# Fitting a minibinder to a nonpolar patch on a urease accessory protein

A surface made mostly of nonpolar side chains offers few charges to pair with, so a binder has to cover it by shape while satisfying the polar groups it buries. That was the problem at this site on a urease operon accessory protein from Phyllobacteriaceae, approached with an 80-residue minibinder. Nothing here was measured, and every structure and binding effect came from computational prediction.

Target sequence: MARKTLYIVGNGPVGRDMSAEIDAADFVVRFNEPKASIGMSGVKTDILFLCNAGKPMQRRLESPDFLASAIVRNAGQVILAYHPIIIDRYFPKPNFLSRLKGRREDWTFATIMALGGIGKASIVFPASFYMDGCRELGLPEDKMASVYPSTGYFGIFYALRHFSAAEWAISLCGFSWEGWKRHAWADERKWVEDRVRQGLLTMIE

Starting binder sequence: MITVSLEIAVSDEEKLKAILDAVEVLVKEADSLTKEELVEKAKEEFKKIGIDVKVKAEDSNGFVYLVISAPEFYITITNS

Co-folded model of the target and the binder:
């Protein structure tokens, strides 16, 4: 019996126009604000994971283009990946002067209100999801205030826990393992490559 | 229309039921309480079951958003 298809679409470039293939999948997971894959990876979005913290999320909330985007409009379920207690305990804090300019570390409530205003419900995962994901990656707690697994990693971690390999063929595309220097890119890449070798994931170049 | 969004991570079925019962009380009272009263009511209901929570509420364009959080959950109740 043929397995159902699940695509996890990162924000990095894809090597060809995959729009028809991805939009025909049974389930599609995306992250934040696609940039390099726009126009080449389709618009179907069953889950959109958002990093509900820091300056990038503040910028998205201040821009009408984000909430009006095809990715957000097509999102079936929005997941805010980081519980506020995790953000408070581990994420970088703006200094006093940045706070006077309106910078904040936690944008969870504002994001819920903005999405609710366009008819999109959102779910915030418990703190244990983040802690479990860090443990799975081998990141010890004493490093969690300086190294932050990417939202992409957490989306893949979620997918492996909720979509059995017996029923689902899970494909990844648009992952470059580059970006913010505080992400655990090398460990994330190794963790994913191990799952590819185990037959749990397929990486599409 | 009242919408409840939640993900709850507890290992105890009795604790899960207590949390859901507390949410039900808040849903039943959502239309009859002010934003400030809902915040206080939410704190009271969760204190009865031994859970310290942070509570936020906001009115926006006829929508009332009530958020109740602890490490085990982040519950959003929206009355639209």
């Amino acid at each position: 019996m043929a397995r159902k298809t699940l695509y996890i679409v990162g924000n990095g470039p894809v090597g060809r126009d995959m729009s028809a293939e991805i939009d025909a999948a049974d389930f599609v997971v995306r992250f934040n604000e696609p940039k390099a894959s726009i126009g080449m990876s389709g618009v179907k979005t069953d889950i959109l994971f958002l990093c509900n913290a820091g300056k990038p999320m503040q910028r998205r909330l201040e821009s009408p283009d984000f909430l009006a985007s095809a990715i957000v409009r097509n999102a079936g379920q929005v997941i805010l990946a980081y519980h506020p207690i995790i953000i408070d305990r581990y994420f970088p804090k703006p200094n006093f002067l940045s706070r006077l300019k309106g910078r904040r570390e936690d944008w969870t409530f504002a994001t819920i209100m903005a999405l609710g205003g366009i008819g999109k419900a959102s779910i915030v995962f418990p703190a244990s999801f983040y802690m479990d994901g860090c443990r799975e990656l081998g990141l010890p707690e004493d490093k969690m205030a300086s190294v932050y697994p990417s939202t992409g990693y957490f989306g893949i971690f979620y997918a492996l826990r909720h979509f059995s390999a017996a029923e689902w063929a899970i494909s990844l595309c648009g992952f470059s393992w580059e970006g913010w220097k505080r992400h655990a890119w090398a460990d994330e890449r190794k963790w994913v490559e191990d799952r590819v070798r185990q037959g749990l994931l397929t990486m599409i170049e | 229309m009242i919408t409840v969004s939640l993900e709850i991570a507890v290992s105890d079925e009795e604790k899960l039921k207590a949390i859901l019962d507390a949410v039900e009380v808040l849903v039943k009272e959502a239309d009859s309480l002010t934003k400030e009263e809902l915040v206080e009511k939410a704190k009271e209901e969760f204190k009865k079951i031994g859970i310290d929570v942070k509570v936020k509420a906001e009115d926006s364009n006829g929508f009332v958003y009530l958020v109740i959080s602890a490490p085990e959950f982040y519950i959003t109740i929206t009355n639209s």

The binder's strands lay across a target helix carrying Phe109, Ile112 and Met113, with further contacts around target His83 and Pro126. Each design was compared with the parent, meaning the best design up to that point. Swaps always refer to binder residues.

## The His83 patch and the first strand

Ser69→Trp changed a third-strand residue that only grazed target His83. A quick pass suggested much stronger predicted binding, and this design became the parent. The tryptophan packed against target His83, Pro84 and Ile85. Its broad indole ring probably covered surface that serine was too small to reach.

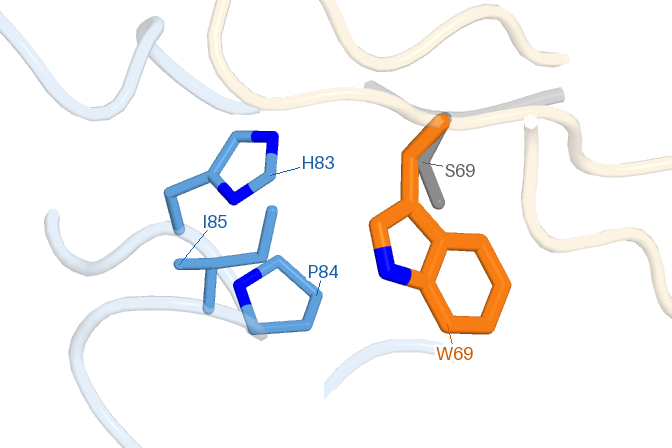
Ser69→Trp beside target His83, Pro84 and Ile85, with the old side chain gray, the new one orange and target residues blue. Throughout, dashed lines are the polar contacts of just the one model drawn; the description keeps to bonds found in a majority of the models.

Ser5→His + Leu6→Ala altered a serine that brushed target Ala121 and Ser122, and a leucine that brushed Ile123. This variant was predicted to bind more strongly than the parent, and both swaps were carried forward. His5 rested against Ala121, while Ala6 remained marginal. The added packing may have helped, but neither swap was tested alone.

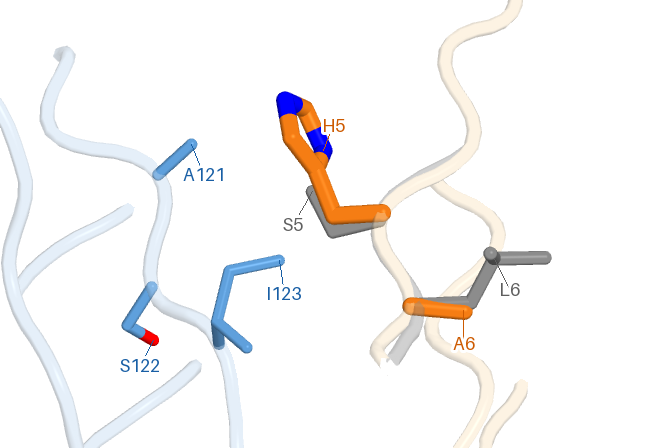
Ser5→His + Leu6→Ala near target Ala121, Ser122 and Ile123.

## The loops and the fourth strand

Asn61→Tyr + Phe73→Leu replaced a loop residue at the fringe of target Met113 and Gly117, and a strand residue whose backbone hydrogen-bonded to His83. With both in place, modelled binding was far weaker, and the parent stayed. Tyr61 packed on Gly117 and the backbone bond survived, but binder Ser60 lost target Met113 and binder Tyr65 lost Ile112. Either swap could have shifted the sheet against the helix.

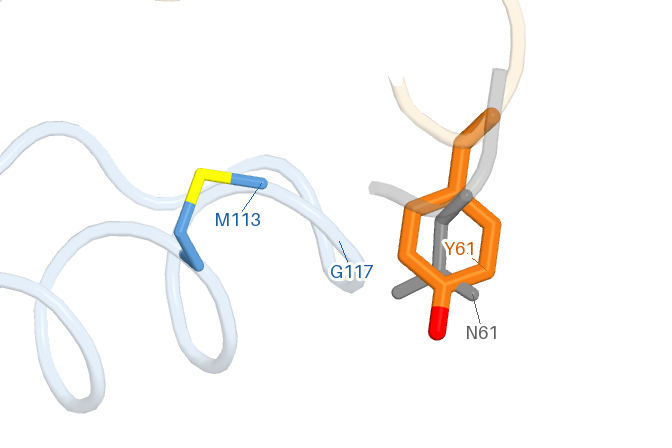
Asn61→Tyr beside target Met113 and Gly117.

Ser60→Gln + Pro71→His changed a serine lying against target Met113 and a proline that shared a backbone hydrogen bond with Ala127. Relative to the parent, the pair weakened the predicted interaction and was dropped. Both contacts persisted and His71 added target Ile85, but binder Tyr65 lost Ile112. Removing proline's rigidity or crowding position 60 might have been responsible.

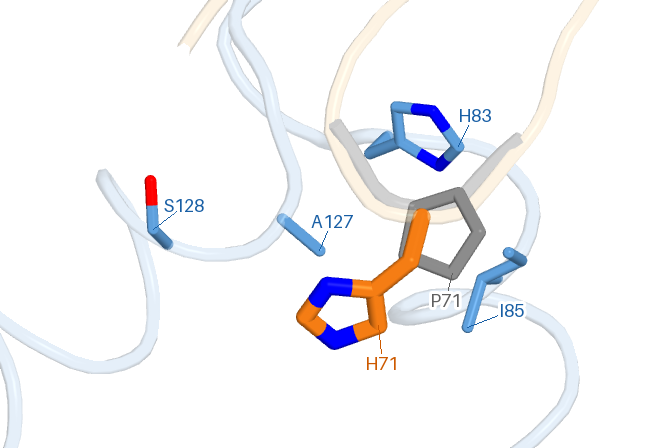
Pro71→His with target His83, Ile85, Ala127 and Ser128.

Tyr74→Phe removed the hydroxyl from a ring that packed on target Pro84, Thr108, Ile112 and Val124. The swap seemed to hurt predicted binding and was not kept. Phenylalanine touched the same residues, and binder Glu7 gained Ile123 and Val124. The hydroxyl apparently mattered, though the contacts did not show why.

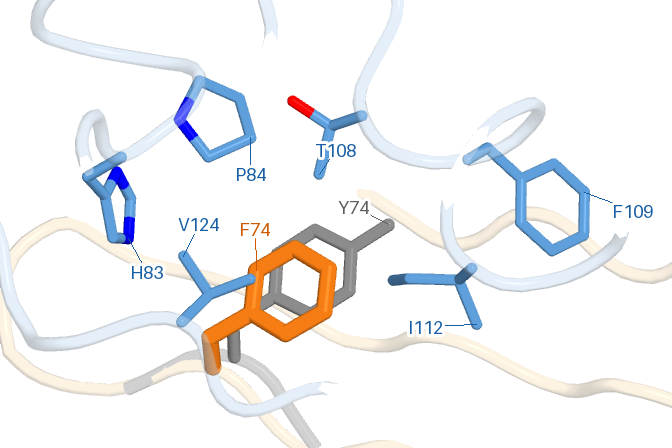
Tyr74→Phe among target His83, Pro84, Thr108, Phe109, Ile112 and Val124.

His5→Lys + Tyr74→Leu replaced that same tyrosine along with the histidine on target Ala121. The model had this variant binding far less strongly than the parent, which stood. Lys5 kept Ala121, but Leu74 no longer reached Thr108 or Ile112. Binder Val67 picked up Ile112, while Tyr65 lost Phe109 and Ile112, and Ser60 lost Met113. A poorly filled pocket may have unsettled the sheet, although the lysine could also have contributed.

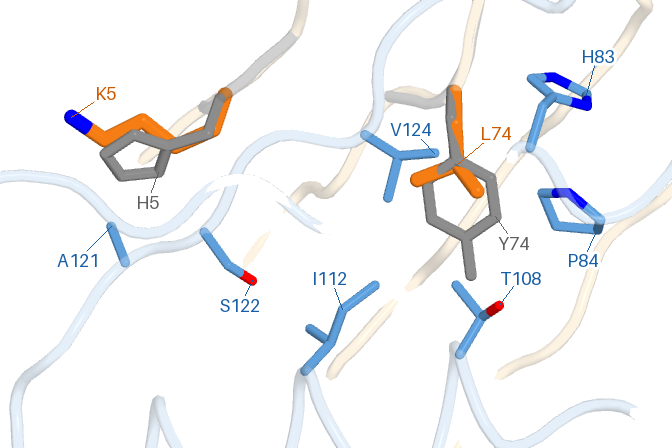
Tyr74→Leu and His5→Lys with target His83, Pro84, Thr108, Ile112, Ala121, Ser122 and Val124.

Asn61→Gln lengthened the amide that skimmed target Met113 and Gly117. With glutamine in place, computed binding was about the same, so the parent was retained. Gln61 also brushed Ala114, but all its contacts remained faint. This peripheral position seemed to accept either amide.

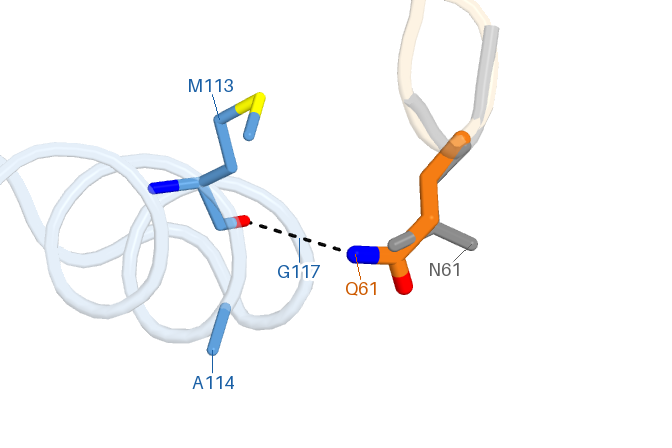
Asn61→Gln near target Met113, Ala114 and Gly117.

## The Pro126 loop and the Phe109 helix

Glu7→Ile + Ala9→Ile changed the glutamate lying on target Phe125 and Pro126, and the alanine lying on Pro126. The pair made the predicted interaction much weaker and was discarded. The model could not place the binder reliably, so no new contacts could be read. Branched side chains may have crowded this loop or altered its shape.

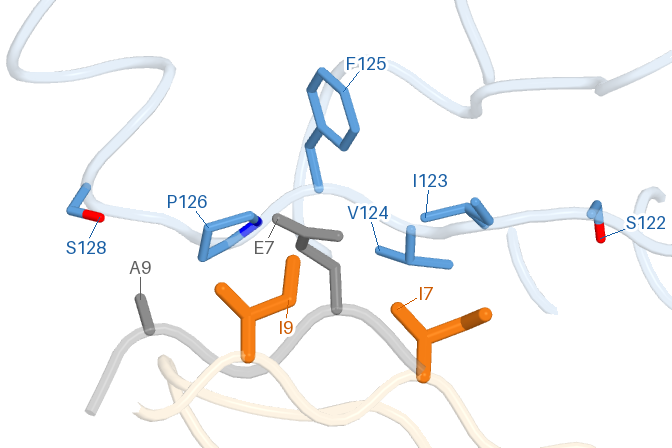
Glu7→Ile + Ala9→Ile with target Ser122 through Pro126 and Ser128.

Val67→Phe enlarged a third-strand residue that sat against target Phe109. It appeared to hurt predicted binding, and valine stayed. Phe67 reached Phe109, Ile112 and Met113, and binder Trp69 and Tyr74 also met Phe109, but binder Glu58 and Tyr65 lost it. The larger ring probably rearranged packing that already fitted well.

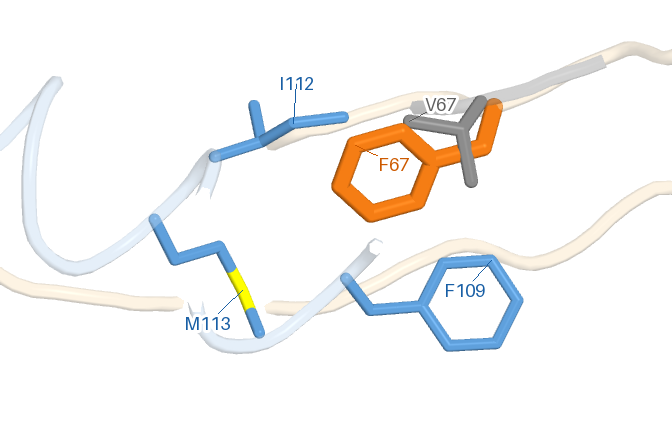
Val67→Phe against target Phe109, Ile112 and Met113.

Glu7→Ala shortened the residue on target Phe125 and Pro126. This variant was predicted to bind about as strongly as the parent and did not replace it. Alanine kept both contacts, suggesting that the packing came from atoms near the backbone and needed no carboxylate.

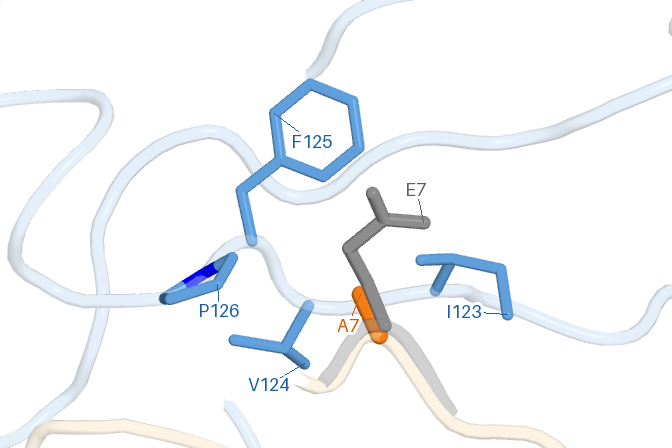
Glu7→Ala beside target Ile123, Val124, Phe125 and Pro126.

Ala57→Leu added bulk at a second-strand position that only grazed target Phe109. With leucine there, modelled binding was much weaker, and the swap was dropped. Leu57 had no consistent target contact. Binder His5 lost Ala121, Glu7 traded Phe125 and Pro126 for Ile123, and Ser60 gained Phe109. Because strand side chains alternate sides, residue 57 probably faced the binder's core, where extra volume could have distorted the binding face.

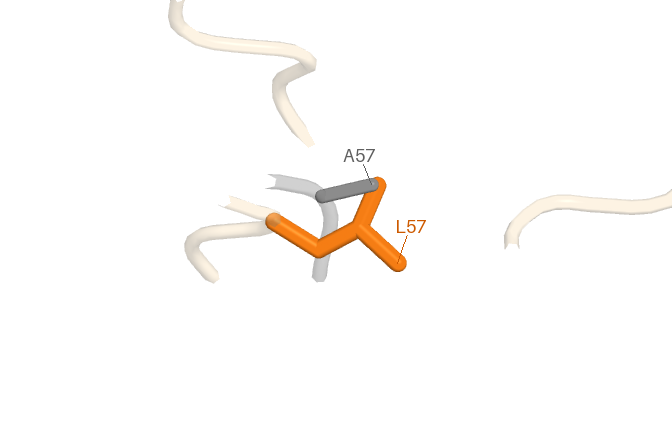
Ala57→Leu, with the old binder laid onto the new pose and no target residue near enough to draw.

## The Val124 pocket and the flanking contacts

Tyr74→Leu, this time alone, replaced the ring on target Pro84, Thr108, Ile112 and Val124. It weakened the predicted interaction relative to the parent and was not kept. Leucine again held only Pro84 and Val124, and binder Tyr65 lost Ile112. Leucine seemed too short to span the pocket, and the larger loss in the earlier pairing suggested that His5→Lys had added a cost there.

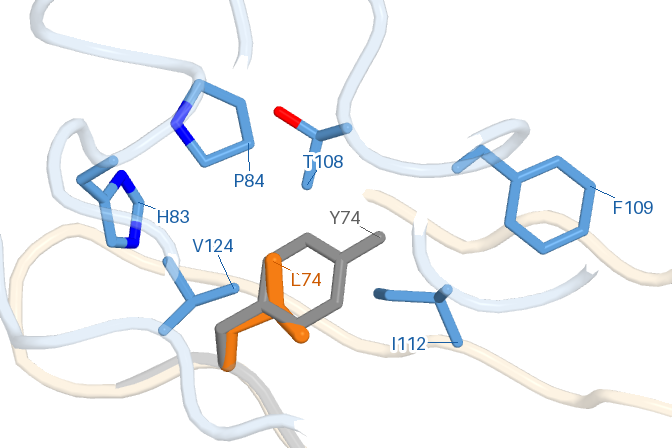
Tyr74→Leu among target His83, Pro84, Thr108, Phe109, Ile112 and Val124.

Ala9→Pro + Lys56→Phe changed residues that rested on target Pro126 and Phe109, respectively. Predicted binding fell sharply, leaving the parent in place. No trustworthy arrangement of the complex emerged. Proline might have bent the loop, or phenylalanine might have crowded Phe109, but the effects could not be separated.

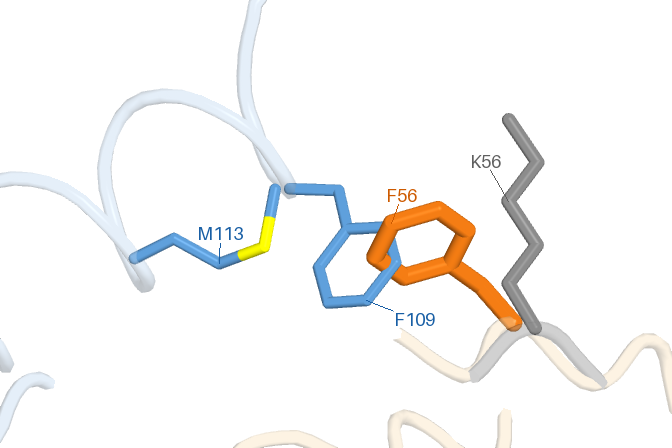
Lys56→Phe near target Phe109 and Met113, with the variant laid onto the earlier design's pose.

Glu7→Asp + Trp69→Ser shortened the acid on target Phe125 and Pro126 and reverted the tryptophan, which in this parent lay on His83 and Pro84. The variant was predicted to bind far less strongly and was set aside. Its position on the target was uncertain. Losing the indole was a likely cause, given its earlier benefit, though aspartate also brought a charge closer to nonpolar surface.

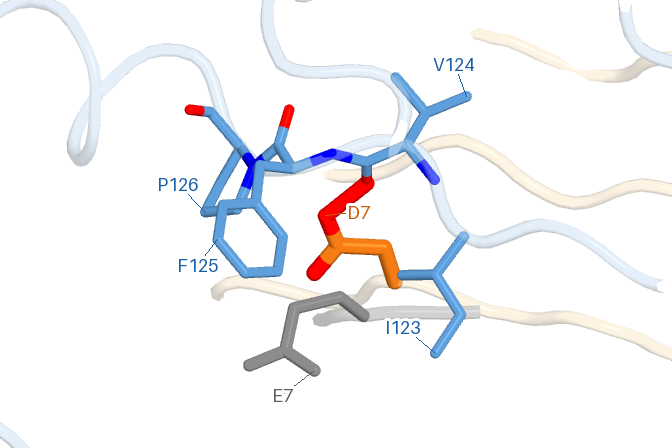
Glu7→Asp beside target Ile123, Val124, Phe125 and Pro126.

Pro71→Arg + Glu72→Ser replaced the proline backbone-bonded to target Ala127 and a glutamate that skimmed Pro126. With these in place, computed binding was far weaker, and neither was kept. The hydrogen bond disappeared, and Arg71 only brushed His83, Ile85, Ala127 and Met131. Ser72 had no lasting contact, and binder Tyr65 lost Ile112. The altered turn probably no longer presented its backbone to Ala127.

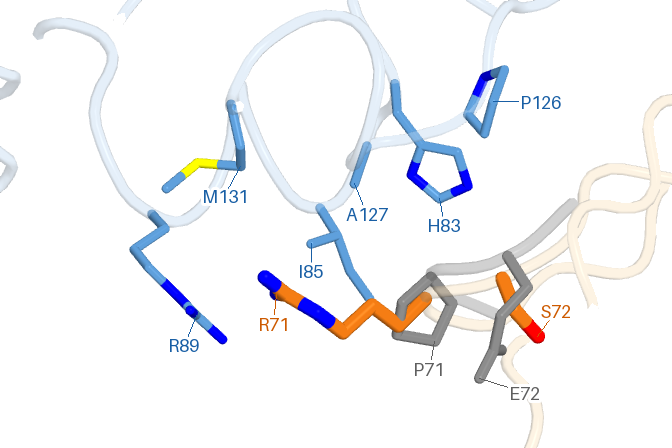
Pro71→Arg + Glu72→Ser with target His83, Ile85, Arg89, Pro126, Ala127 and Met131.

Asn61→Gly + Tyr74→Phe removed the side chain near target Met113 and Gly117, along with the hydroxyl of the tyrosine in the Val124 pocket. The pair weakened the predicted interaction and was dropped. Gly61 made no stable contact, Phe74 kept the tyrosine's neighbors, binder Glu7 gained Ile123 and Val124, and Tyr65 lost Ile112. The result resembled Tyr74→Phe alone, so the glycine may have mattered little.

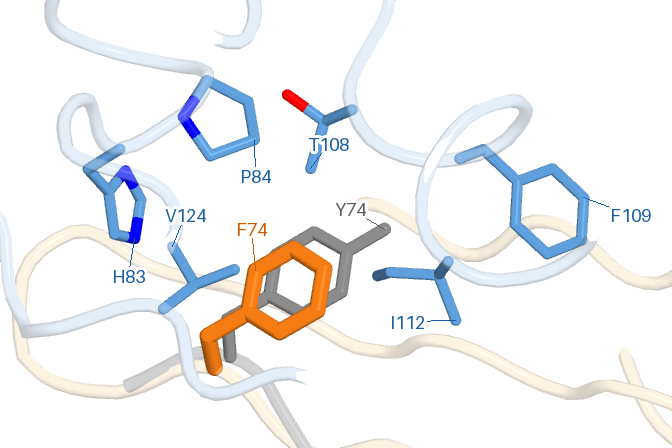
Tyr74→Phe, from the design that also carried Asn61→Gly, among target His83, Pro84, Thr108, Phe109, Ile112 and Val124.

## The sheet over Phe109 and Met113

Lys56→Ile replaced a long, charged side chain that lay against target Phe109. The swap seemed to hurt predicted binding badly, and lysine stayed. Isoleucine still packed on Phe109, so the contacts did not explain the loss. Lysine's reach, flexibility or charge may have mattered, which would also fit the earlier design containing Phe56.

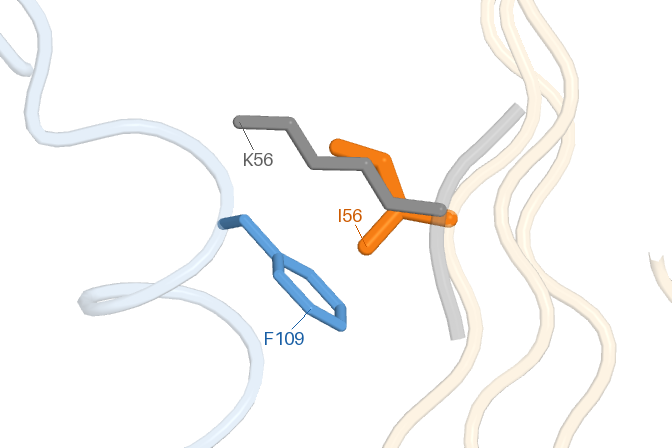
Lys56→Ile beside target Phe109.

Tyr65→Trp enlarged the ring covering target Phe109, Ile112 and Met113. This variant was predicted to bind less strongly than the parent and was not adopted. Tryptophan kept those contacts and added Gly116, while binder Asn61 gained a hydrogen bond to the Met113 backbone. The extra contacts left the loss unexplained, though the indole may have fitted less comfortably.

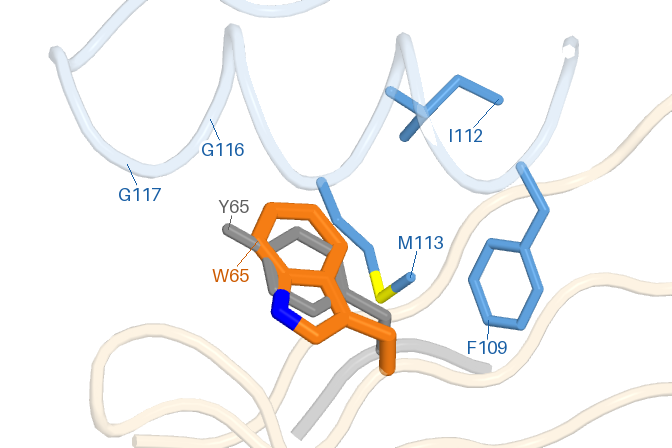
Tyr65→Trp against target Phe109, Ile112, Met113, Gly116 and Gly117.

## What the site wants from a binder

The best design carried Ser5→His + Leu6→Ala + Ser69→Trp. It was predicted to bind much more strongly than the starting binder, with a confidently modelled interface.

Its sequence: MITVHAEIAVSDEEKLKAILDAVEVLVKEADSLTKEELVEKAKEEFKKIGIDVKVKAEDSNGFVYLVIWAPEFYITITNS

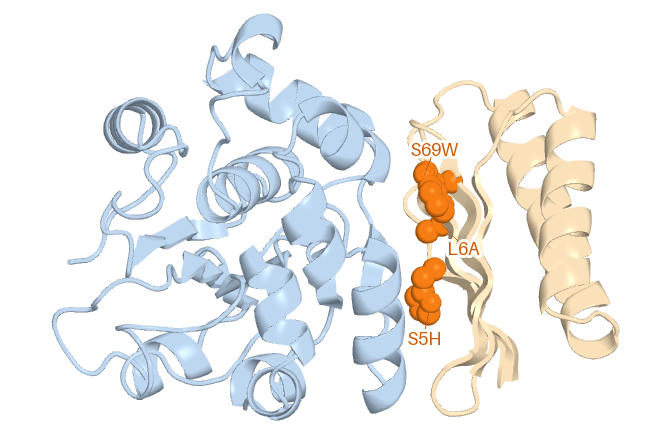
The whole final complex, with the target pale blue, the binder pale orange and side chains that differ from the start as orange spheres.

The predictions favored aromatic rings matched to particular patches: binder Trp69 on target His83 and Pro84, Tyr74 with its hydroxyl between Pro84, Thr108, Ile112 and Val124, and Tyr65 across Phe109, Ile112 and Met113. Around target Phe109 they preferred a compact Val67 and a long, charged Lys56, with binder Glu58 and Ser60 completing the cover over Met113.

Backbone hydrogen bonds ran from binder Ala70 and Phe73 to target His83, and from Pro71 to Ala127. The predictions supported leaving that turn intact, along with a small Ala9 and the His5 and Ala6 pair, although this evidence came from combined swaps. Position 7 accepted glutamate or alanine, and position 61 either amide.

The predictions argued against extra bulk at positions 57, 65 and 67, isoleucine at 56, and trimming Tyr74. Added nonpolar size paid off where a small residue faced uncovered target surface, as at position 69, whereas enlarging residues already packed on the helix added contacts yet lowered predicted binding.